The starting design is a 74-residue minibinder that rests its second and third helices against a PadR family transcriptional regulator from Myxococcota. Nothing here has been measured in a laboratory: every structure and outcome is a computed prediction.

Target sequence: MQDDLHKEASAWRSQLRKGTLELAVLLLLRRGRRYGLEIVDVLNEAGLGISEGSIYPLLSRLKAEKKVTTEWVQAEAGHAHKYYELTDHGRQTCSLLLEAWRDYVAAFDRLAGKKG

Starting binder: DAERLYTREELERLIARLLGISERLARKYVRIYRRGMVEFGMVEEDEENPLYTENDADTLYEFAYYRYVERRRR

Modelled complex:
Amino acid sequence: MQDDLHKEASAWRSQLRKGTLELAVLLLLRRGRRYGLEIVDVLNEAGLGISEGSIYPLLSRLKAEKKVTTEWVQAEAGHAHKYYELTDHGRQTCSLLLEAWRDYVAAFDRLAGKKG
Amino acid sequence: DAERLYTREELERLIARLLGISERLARKYVRIYRRGMVEFGMVEEDEENPLYTENDADTLYEFAYYRYVERRRR
């Protein structure tokens, strides 16, 4: 009984993460270009628990949808990094998704009895 | 090219060749990538042989490069 509830909550959190990860990535890139490992590190520090294997298909889709551009850049240590940067379309998408997200959260807060 | 498509086996061989790793290790990276595609609804779980785009190949190369080559060549 208790284990079933924790399993259900974990599954729900995973679905929520899947539905919001694009916005999280776009918000991060809105602050400046970043490379893939950097994106994973920052999102994990924010508590999203993202594996490297999960983020890269999303990054590929964002490029295919022309929301980002990419550039391989030589690092100081002789390693190369592939940087992701928002396009104008990506910035517009980010703003629309953030507005929709805020509206959705406010609606849920009202249902839960939160003031405002 | 956005229209260039790879089978799973073609992608595995490409990654193995570009990184100088075994096809078995490349297959592991492709499986992890596909699992992510399923997670985000880009392919269905029962779609065992999806086709991959050039963007997928480039991005999978990035993922595999960081995991295998960069960590082993420090």
């Amino acid at each position: 009984m208790q284990d079933d509830l924790h399993k259900e909550a974990s599954a729900w959190r995973s679905q929520l993460r899947k539905g919001t990860l694009e916005l999280a990535v776009l918000l991060l890139l809105r602050r400046g270009r970043r490379y893939g490992l950097e994106i994973v590190d920052v999102l994990n520090e924010a508590g999203l628990g993202i594996s490297e294997g999960s983020i890269y298909p999303l990054l590929s889709r964002l490029k295919a949808e022309k929301k980002v551009t990419t550039e391989w850049v030589q690092a100081e240590a002789g390693h190369a990094h592939k940087y992701y940067e928002l396009t104008d379309h990506g910035r517009q998408t980010c703003s629309l998704l953030l507005e929709a997200w805020r509206d959705y959260v406010a609606a849920f807060d009202r249902l839960a009895g939160k003031k405002g | 090219d956005a229209e260039r498509l790879y089978t799973r086996e073609e992608l595995e061989r490409l990654i193995a060749r570009l990184l100088g790793i075994s096809e078995r290790l490349a297959r592991k990276y492709v499986r992890i990538y596909r699992r992510g595609m399923v997670e985000f609804g880009m392919v269905e779980e029962d779609e065992e042989n999806p086709l991959y785009t050039e963007n997928d190949a480039d991005t999978l190369y990035e993922f595999a490069y960081y995991r295998y080559v960069e960590r082993r060549r420090r």

The binder's second helix and the loop after it lie along the target's helical surface, with Y33, M37 and M42 gathered around target P57. Its third helix runs across target Y56 and S60 and reaches the strands carrying target W72, H79, K82 and Y84. Every change below is to the binder.

Round 1 introduces Y33W and Y61I, and the prediction is a large loss in affinity. Tryptophan keeps the tyrosine's packing on target Y56 and P57 but loses its hydrogen bond to target S60. Isoleucine gives up the contact Y61 made with target W72. Either loss could matter.

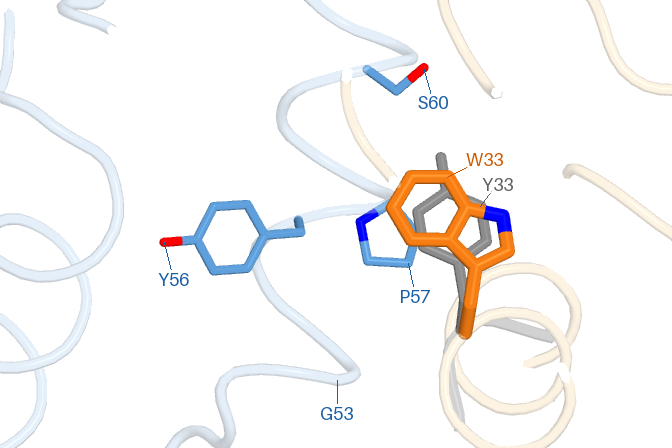
Y33W beside target Y56, P57 and S60, with the old side chain in gray, the new one in orange and target residues in blue. Dashes in these pictures mark polar contacts in a single prediction; a bond that most other predictions lack is treated as absent in the text.

Bearing M42Q and E62S in round 2, the binder is predicted to bind less strongly. Glutamine preserves the packing on target P57 and R61 and adds a backbone hydrogen bond. Serine, however, lacks the hydrogen bonds E62 made to the target's G36 backbone and Y84, and packs only on target W72 and K82. Its short reach is the likelier problem.

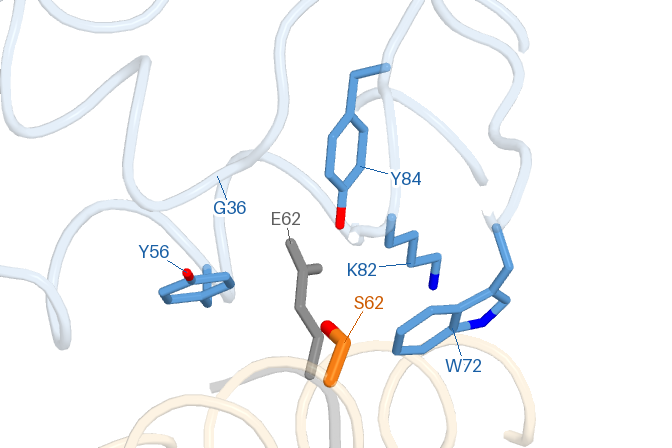
E62S with target G36, Y56, W72, K82 and Y84.

In round 3, the variant with E62R and E70P loses heavily on predicted affinity. No reliable bound structure emerges, so contacts cannot explain the result. Arginine would put a positive charge near target K82, and proline could disrupt the third helix.

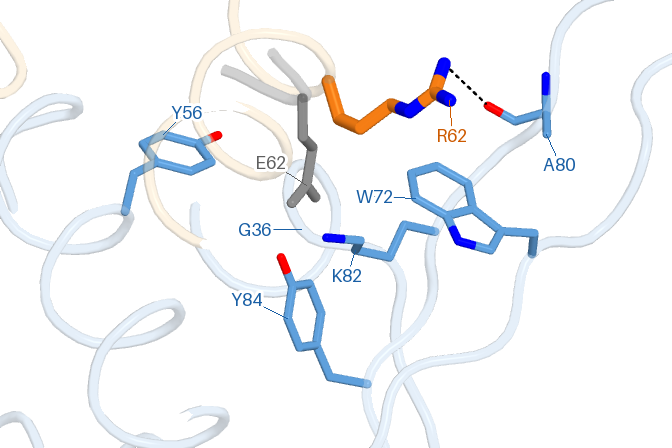
E62R with target G36, Y56, K82 and Y84.

Round 4 combines E39L and N55R, which reduce predicted binding. Leucine still packs on target K18 but cannot make the glutamate's hydrogen bond to target S54. Arginine shifts the contact at position 55 from target K63 to A64, perhaps because like charges repel. Binder T59 also loses its hydrogen bond to target K82.

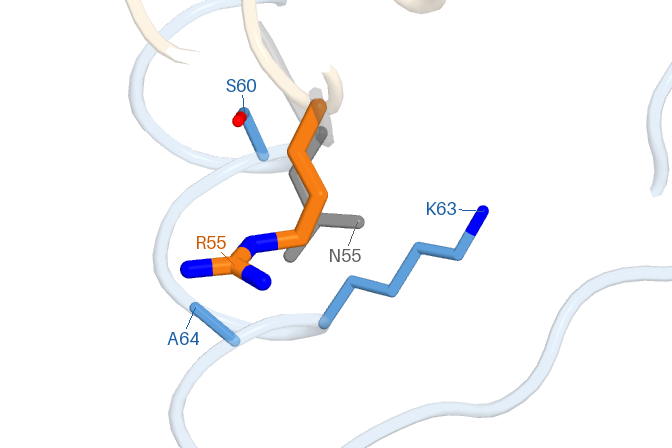
N55R with target S60, K63 and A64.

Round 5 pairs E39L with R71Q, and computed binding is about equivalent to that of the best design so far. Leucine again keeps only the contact with target K18, and neither residue at 71 steadily touches the target. The hydrogen bond from E39 therefore looks dispensable, making N55R the likelier culprit in round 4.

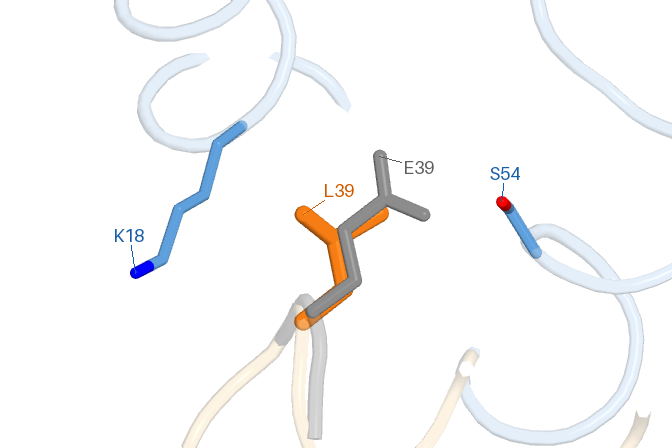
E39L with target K18 and S54.

Round 6 brings F40L and Y66E, for a predicted gain in affinity. Phenylalanine packed on target L21 and S54, whereas leucine settles against S54, P57 and L58, a patch that may suit its smaller, branched shape. Y66 packed on target L37 and Y56 and hydrogen-bonded to the target's K82 backbone, while glutamate only grazes that region. The credit cannot be divided, and both changes are carried forward.

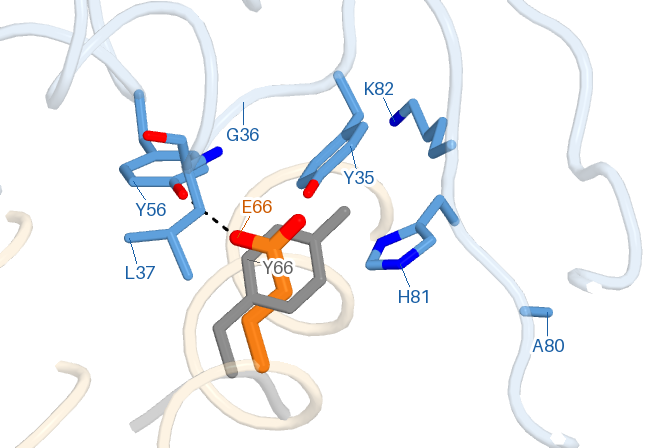
Y66E with target Y35, L37, Y56, H81 and K82.

With I32L and G36E in round 7, the binder is expected to bind less strongly. Leucine loses a faint contact with target G53. Glutamate replaces a glycine that only brushed the target, packing on target G53, S54 and P57 and hydrogen-bonding to S51. The added contacts do not explain the decline, though placing a charge in a tight space may be costly.

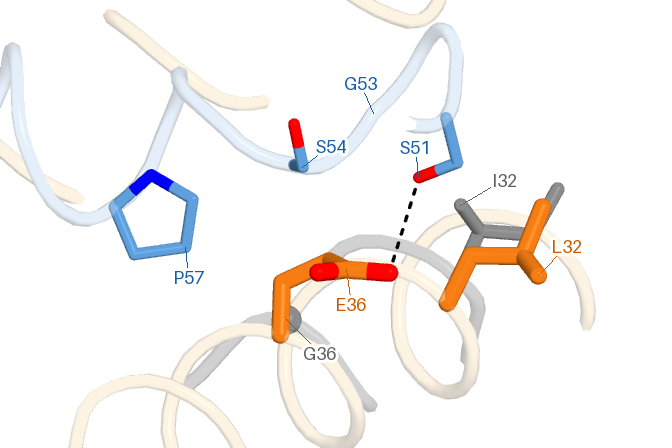
G36E and I32L with target S51, G53, S54 and P57.

In round 8, the D56Y and F63I variant falls far behind on predicted affinity. D56 hydrogen-bonded to target S60 through both backbone and side chain, whereas tyrosine merely packs there. Isoleucine keeps the phenylalanine's contact with target Y56. The lost polar pairing is the clearer suspect, although isoleucine is also less comfortable in a helix.

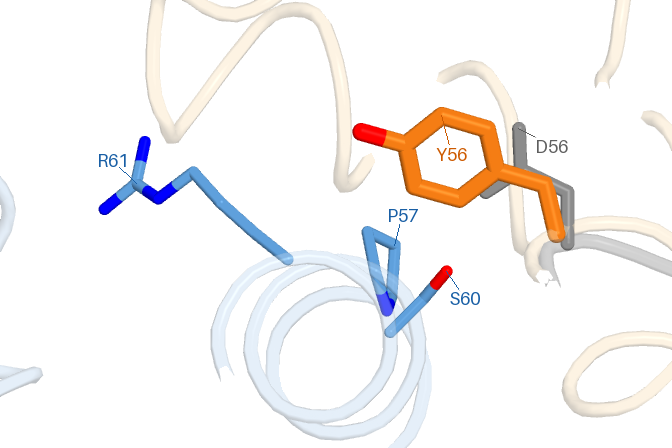
D56Y with target P57, S60 and R61.

Round 9 makes Y33S and D58E, which sharply reduce predicted binding. Serine is too small to replace the ring that packed on target Y56 and P57. The longer acid at 58 moves its salt bridge from target K82 to K63. Uncovering the hydrophobic patch plausibly contributes, but the shifted bridge may too.

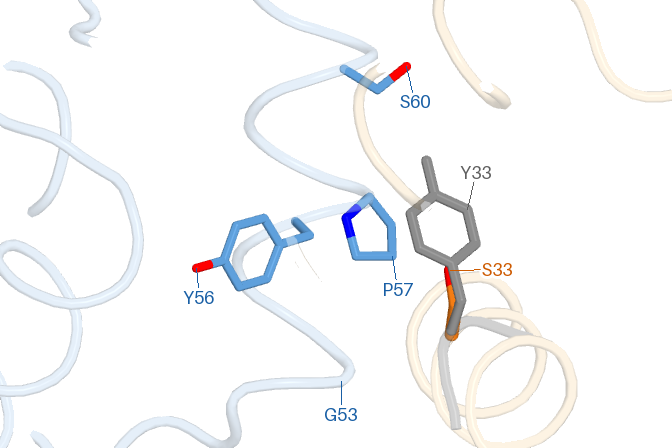
Y33S with target G53, Y56, P57 and S60.

Round 10 tests E66G and E70I, and computed binding is better. Position 66 goes from light contacts to just brushing target L37. Isoleucine packs on target L37 and H79, where E70 no longer had a steady partner. Binder R71 gains a salt bridge to target D41, and binder D58 a hydrogen bond to target W72. Glycine may let the helix approach while isoleucine covers a nonpolar surface. Both changes join the best design so far.

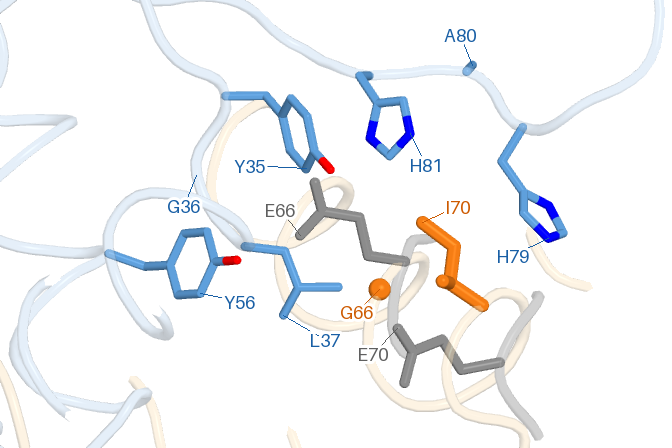
E70I and E66G with target L37, Y56, H79 and H81.

In round 11, N55Y and T59V give a predicted loss in affinity. Tyrosine extends the contact with target K63 to S60 and A64. Valine keeps the threonine's packing on target Y56 and S60 and adds L59, but has no hydroxyl to bond with target K82. Binder Y65 also loses its hold on target H79 and A80, suggesting that the broader packing comes at the expense of the strand contacts.

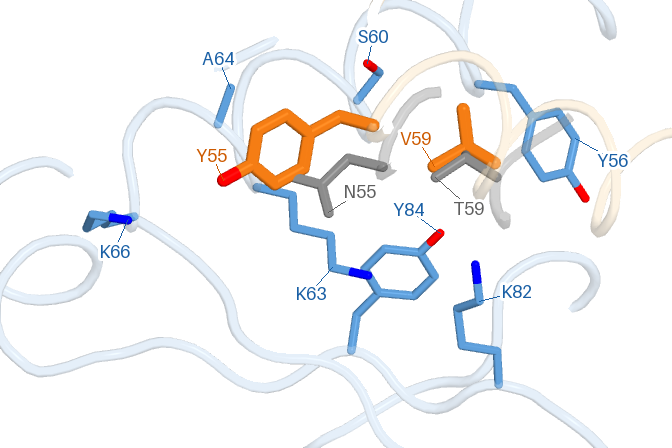
T59V and N55Y with target Y56, S60, K63, A64 and K82.

Carrying G36H and I70Q in round 12, the binder is predicted to bind far less strongly. Histidine makes the same new contacts as the glutamate of round 7, again hinting that position 36 has little room. Glutamine keeps target H79 and hydrogen-bonds to H81, but loses target L37, as does binder R71.

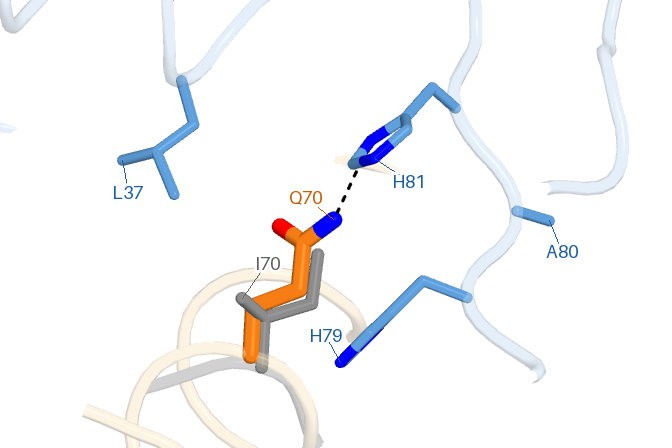
I70Q with target L37, H79 and H81.

In round 13, the M37I and I70Q variant loses on predicted affinity. Isoleucine packs on target P57 as methionine did. This time glutamine retains target L37 alongside H79 and H81, though binder Y65 loses its packing on target H79. The shared I70Q may weaken both variants, with G36H perhaps deepening the earlier loss.

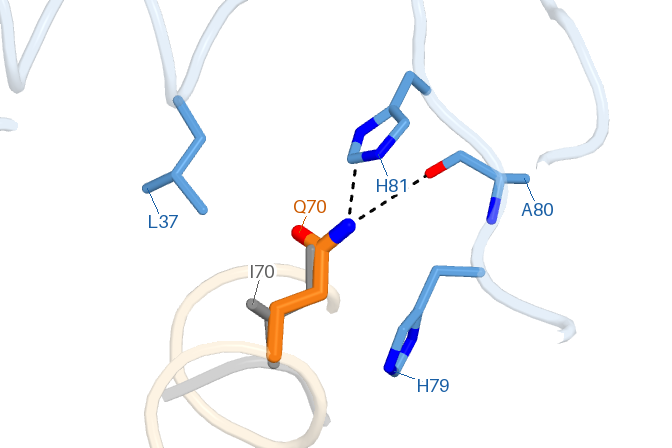
I70Q with target L37, H79, A80 and H81.

Round 14 introduces N55D and F63L, which leave predicted binding about the same. Aspartate adds a salt bridge to the existing contact with target K63. Leucine keeps the phenylalanine's packing on target Y56 but not on E52. These effects may be small, or they may cancel.

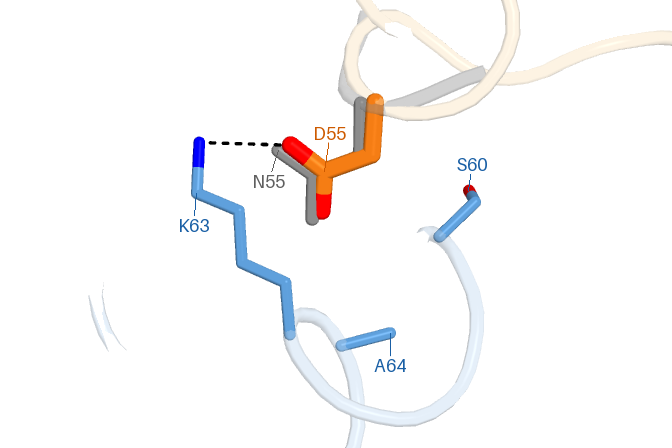
N55D with target S60, K63 and A64.

Round 15 tests L40T and I70H, and computed binding is far worse. Threonine retains target S54 but loses P57 and L58. Histidine loses target H79 and only skims L37. Both changes trade a hydrophobic side chain for a more polar one, and the thinner packing on both helices probably explains the result.

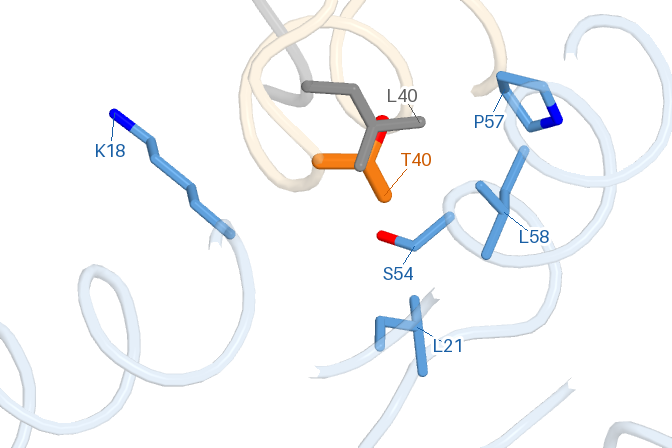
L40T with target S54, P57 and L58.

Round 16 makes E39R and E62F, with a large predicted loss in affinity. Arginine exchanges packing on target K18 for hydrogen bonds to target S51 and S54. Phenylalanine still touches target W72 and K82 but cannot accept the glutamate's hydrogen bonds. Binder D58, T59 and Y61 also lose contacts with the strands, suggesting that E62 helps seat its neighbors.

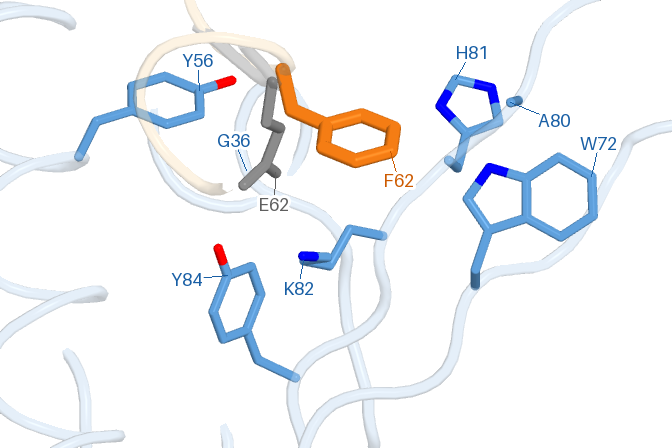
E62F with target G36, Y56, W72, K82 and Y84.

Bearing E39V and R67Q in round 17, the binder has roughly unchanged predicted affinity. Valine keeps the packing on target K18, so a nonpolar residue again seems acceptable at 39. Glutamine hydrogen-bonds to target E52, which arginine scarcely reached, while binder F63 loses its contact with that residue.

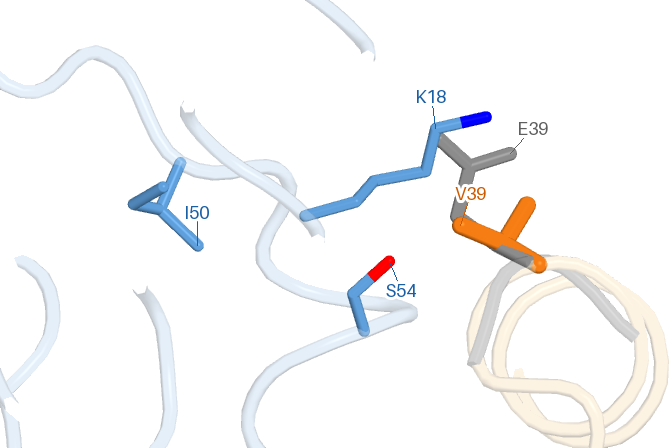
E39V with target K18, I50 and S54.

In round 18, the N55Y and T59W variant loses badly on predicted affinity, and its placement is too uncertain to assign contacts. N55Y still allowed a defined complex in round 11, so the likelier cause is tryptophan crowding the space threonine occupied among target Y56, S60 and K82.

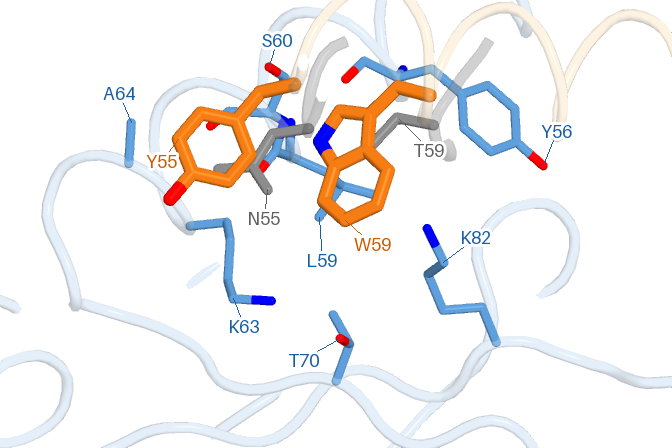
T59W and N55Y with target Y56, S60, K63 and K82.

Round 19 combines E62D and R71Y, which reduce predicted binding. Aspartate keeps the hydrogen bond to target Y84 but no longer reaches the target's G36 backbone or W72. Tyrosine preserves packing on target L37 while giving up the arginine's salt bridges to target D41 and E52. Both the shorter reach and the lost charge could contribute.

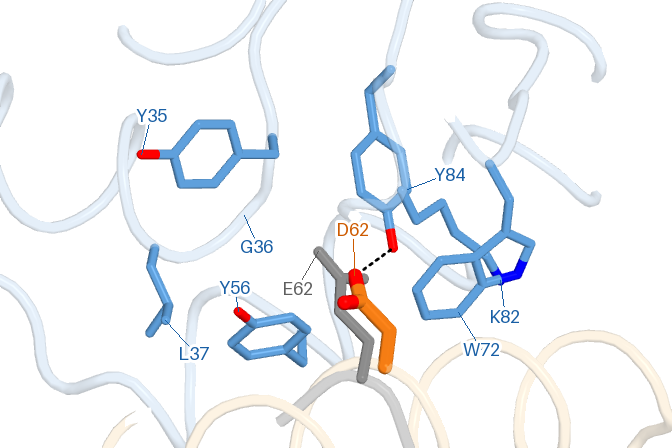
E62D with target G36, Y56, W72, K82 and Y84.

The best design overall comes from round 10. It differs from the start by F40L, Y66G and E70I, has a confidently modelled interface, and is predicted to bind far better.

Final binder: DAERLYTREELERLIARLLGISERLARKYVRIYRRGMVELGMVEEDEENPLYTENDADTLYEFAYGRYVIRRRR

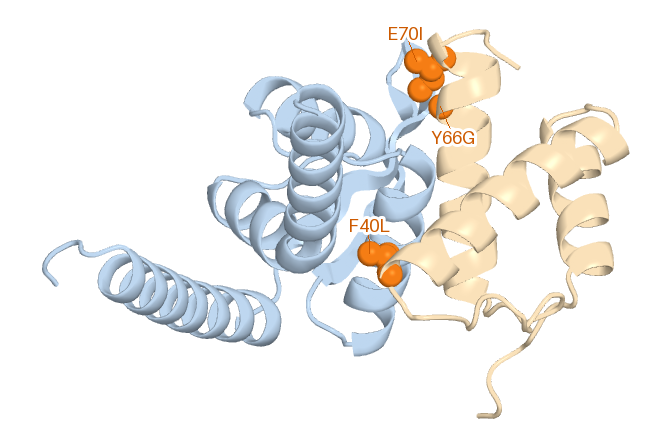
The final complex, with the target in pale blue, the binder in pale orange and side chains that differ from the start as orange spheres.

The predictions favor a binder that covers two nonpolar patches and holds a polar network between them, though paired changes make each position's role an inference. Around target Y56, P57 and L58, they favor tyrosine at binder position 33, leucine at 40 and glycine at 36. At target L37 and H79, they favor isoleucine at binder position 70 together with glycine at 66, with binder R71 nearby to meet target D41 and E52.

The favored network pairs binder D56 with target S60, binder D58 and T59 with target K82, and binder E62 with the target's G36 backbone and Y84. Every variant replacing E62 fares worse. Binder position 39 appears to tolerate leucine or valine, 55 aspartate and 63 leucine. The predictions argue against bulk at 36 or 59, polar replacements at 40 or 70, and positive charge facing the target's lysines.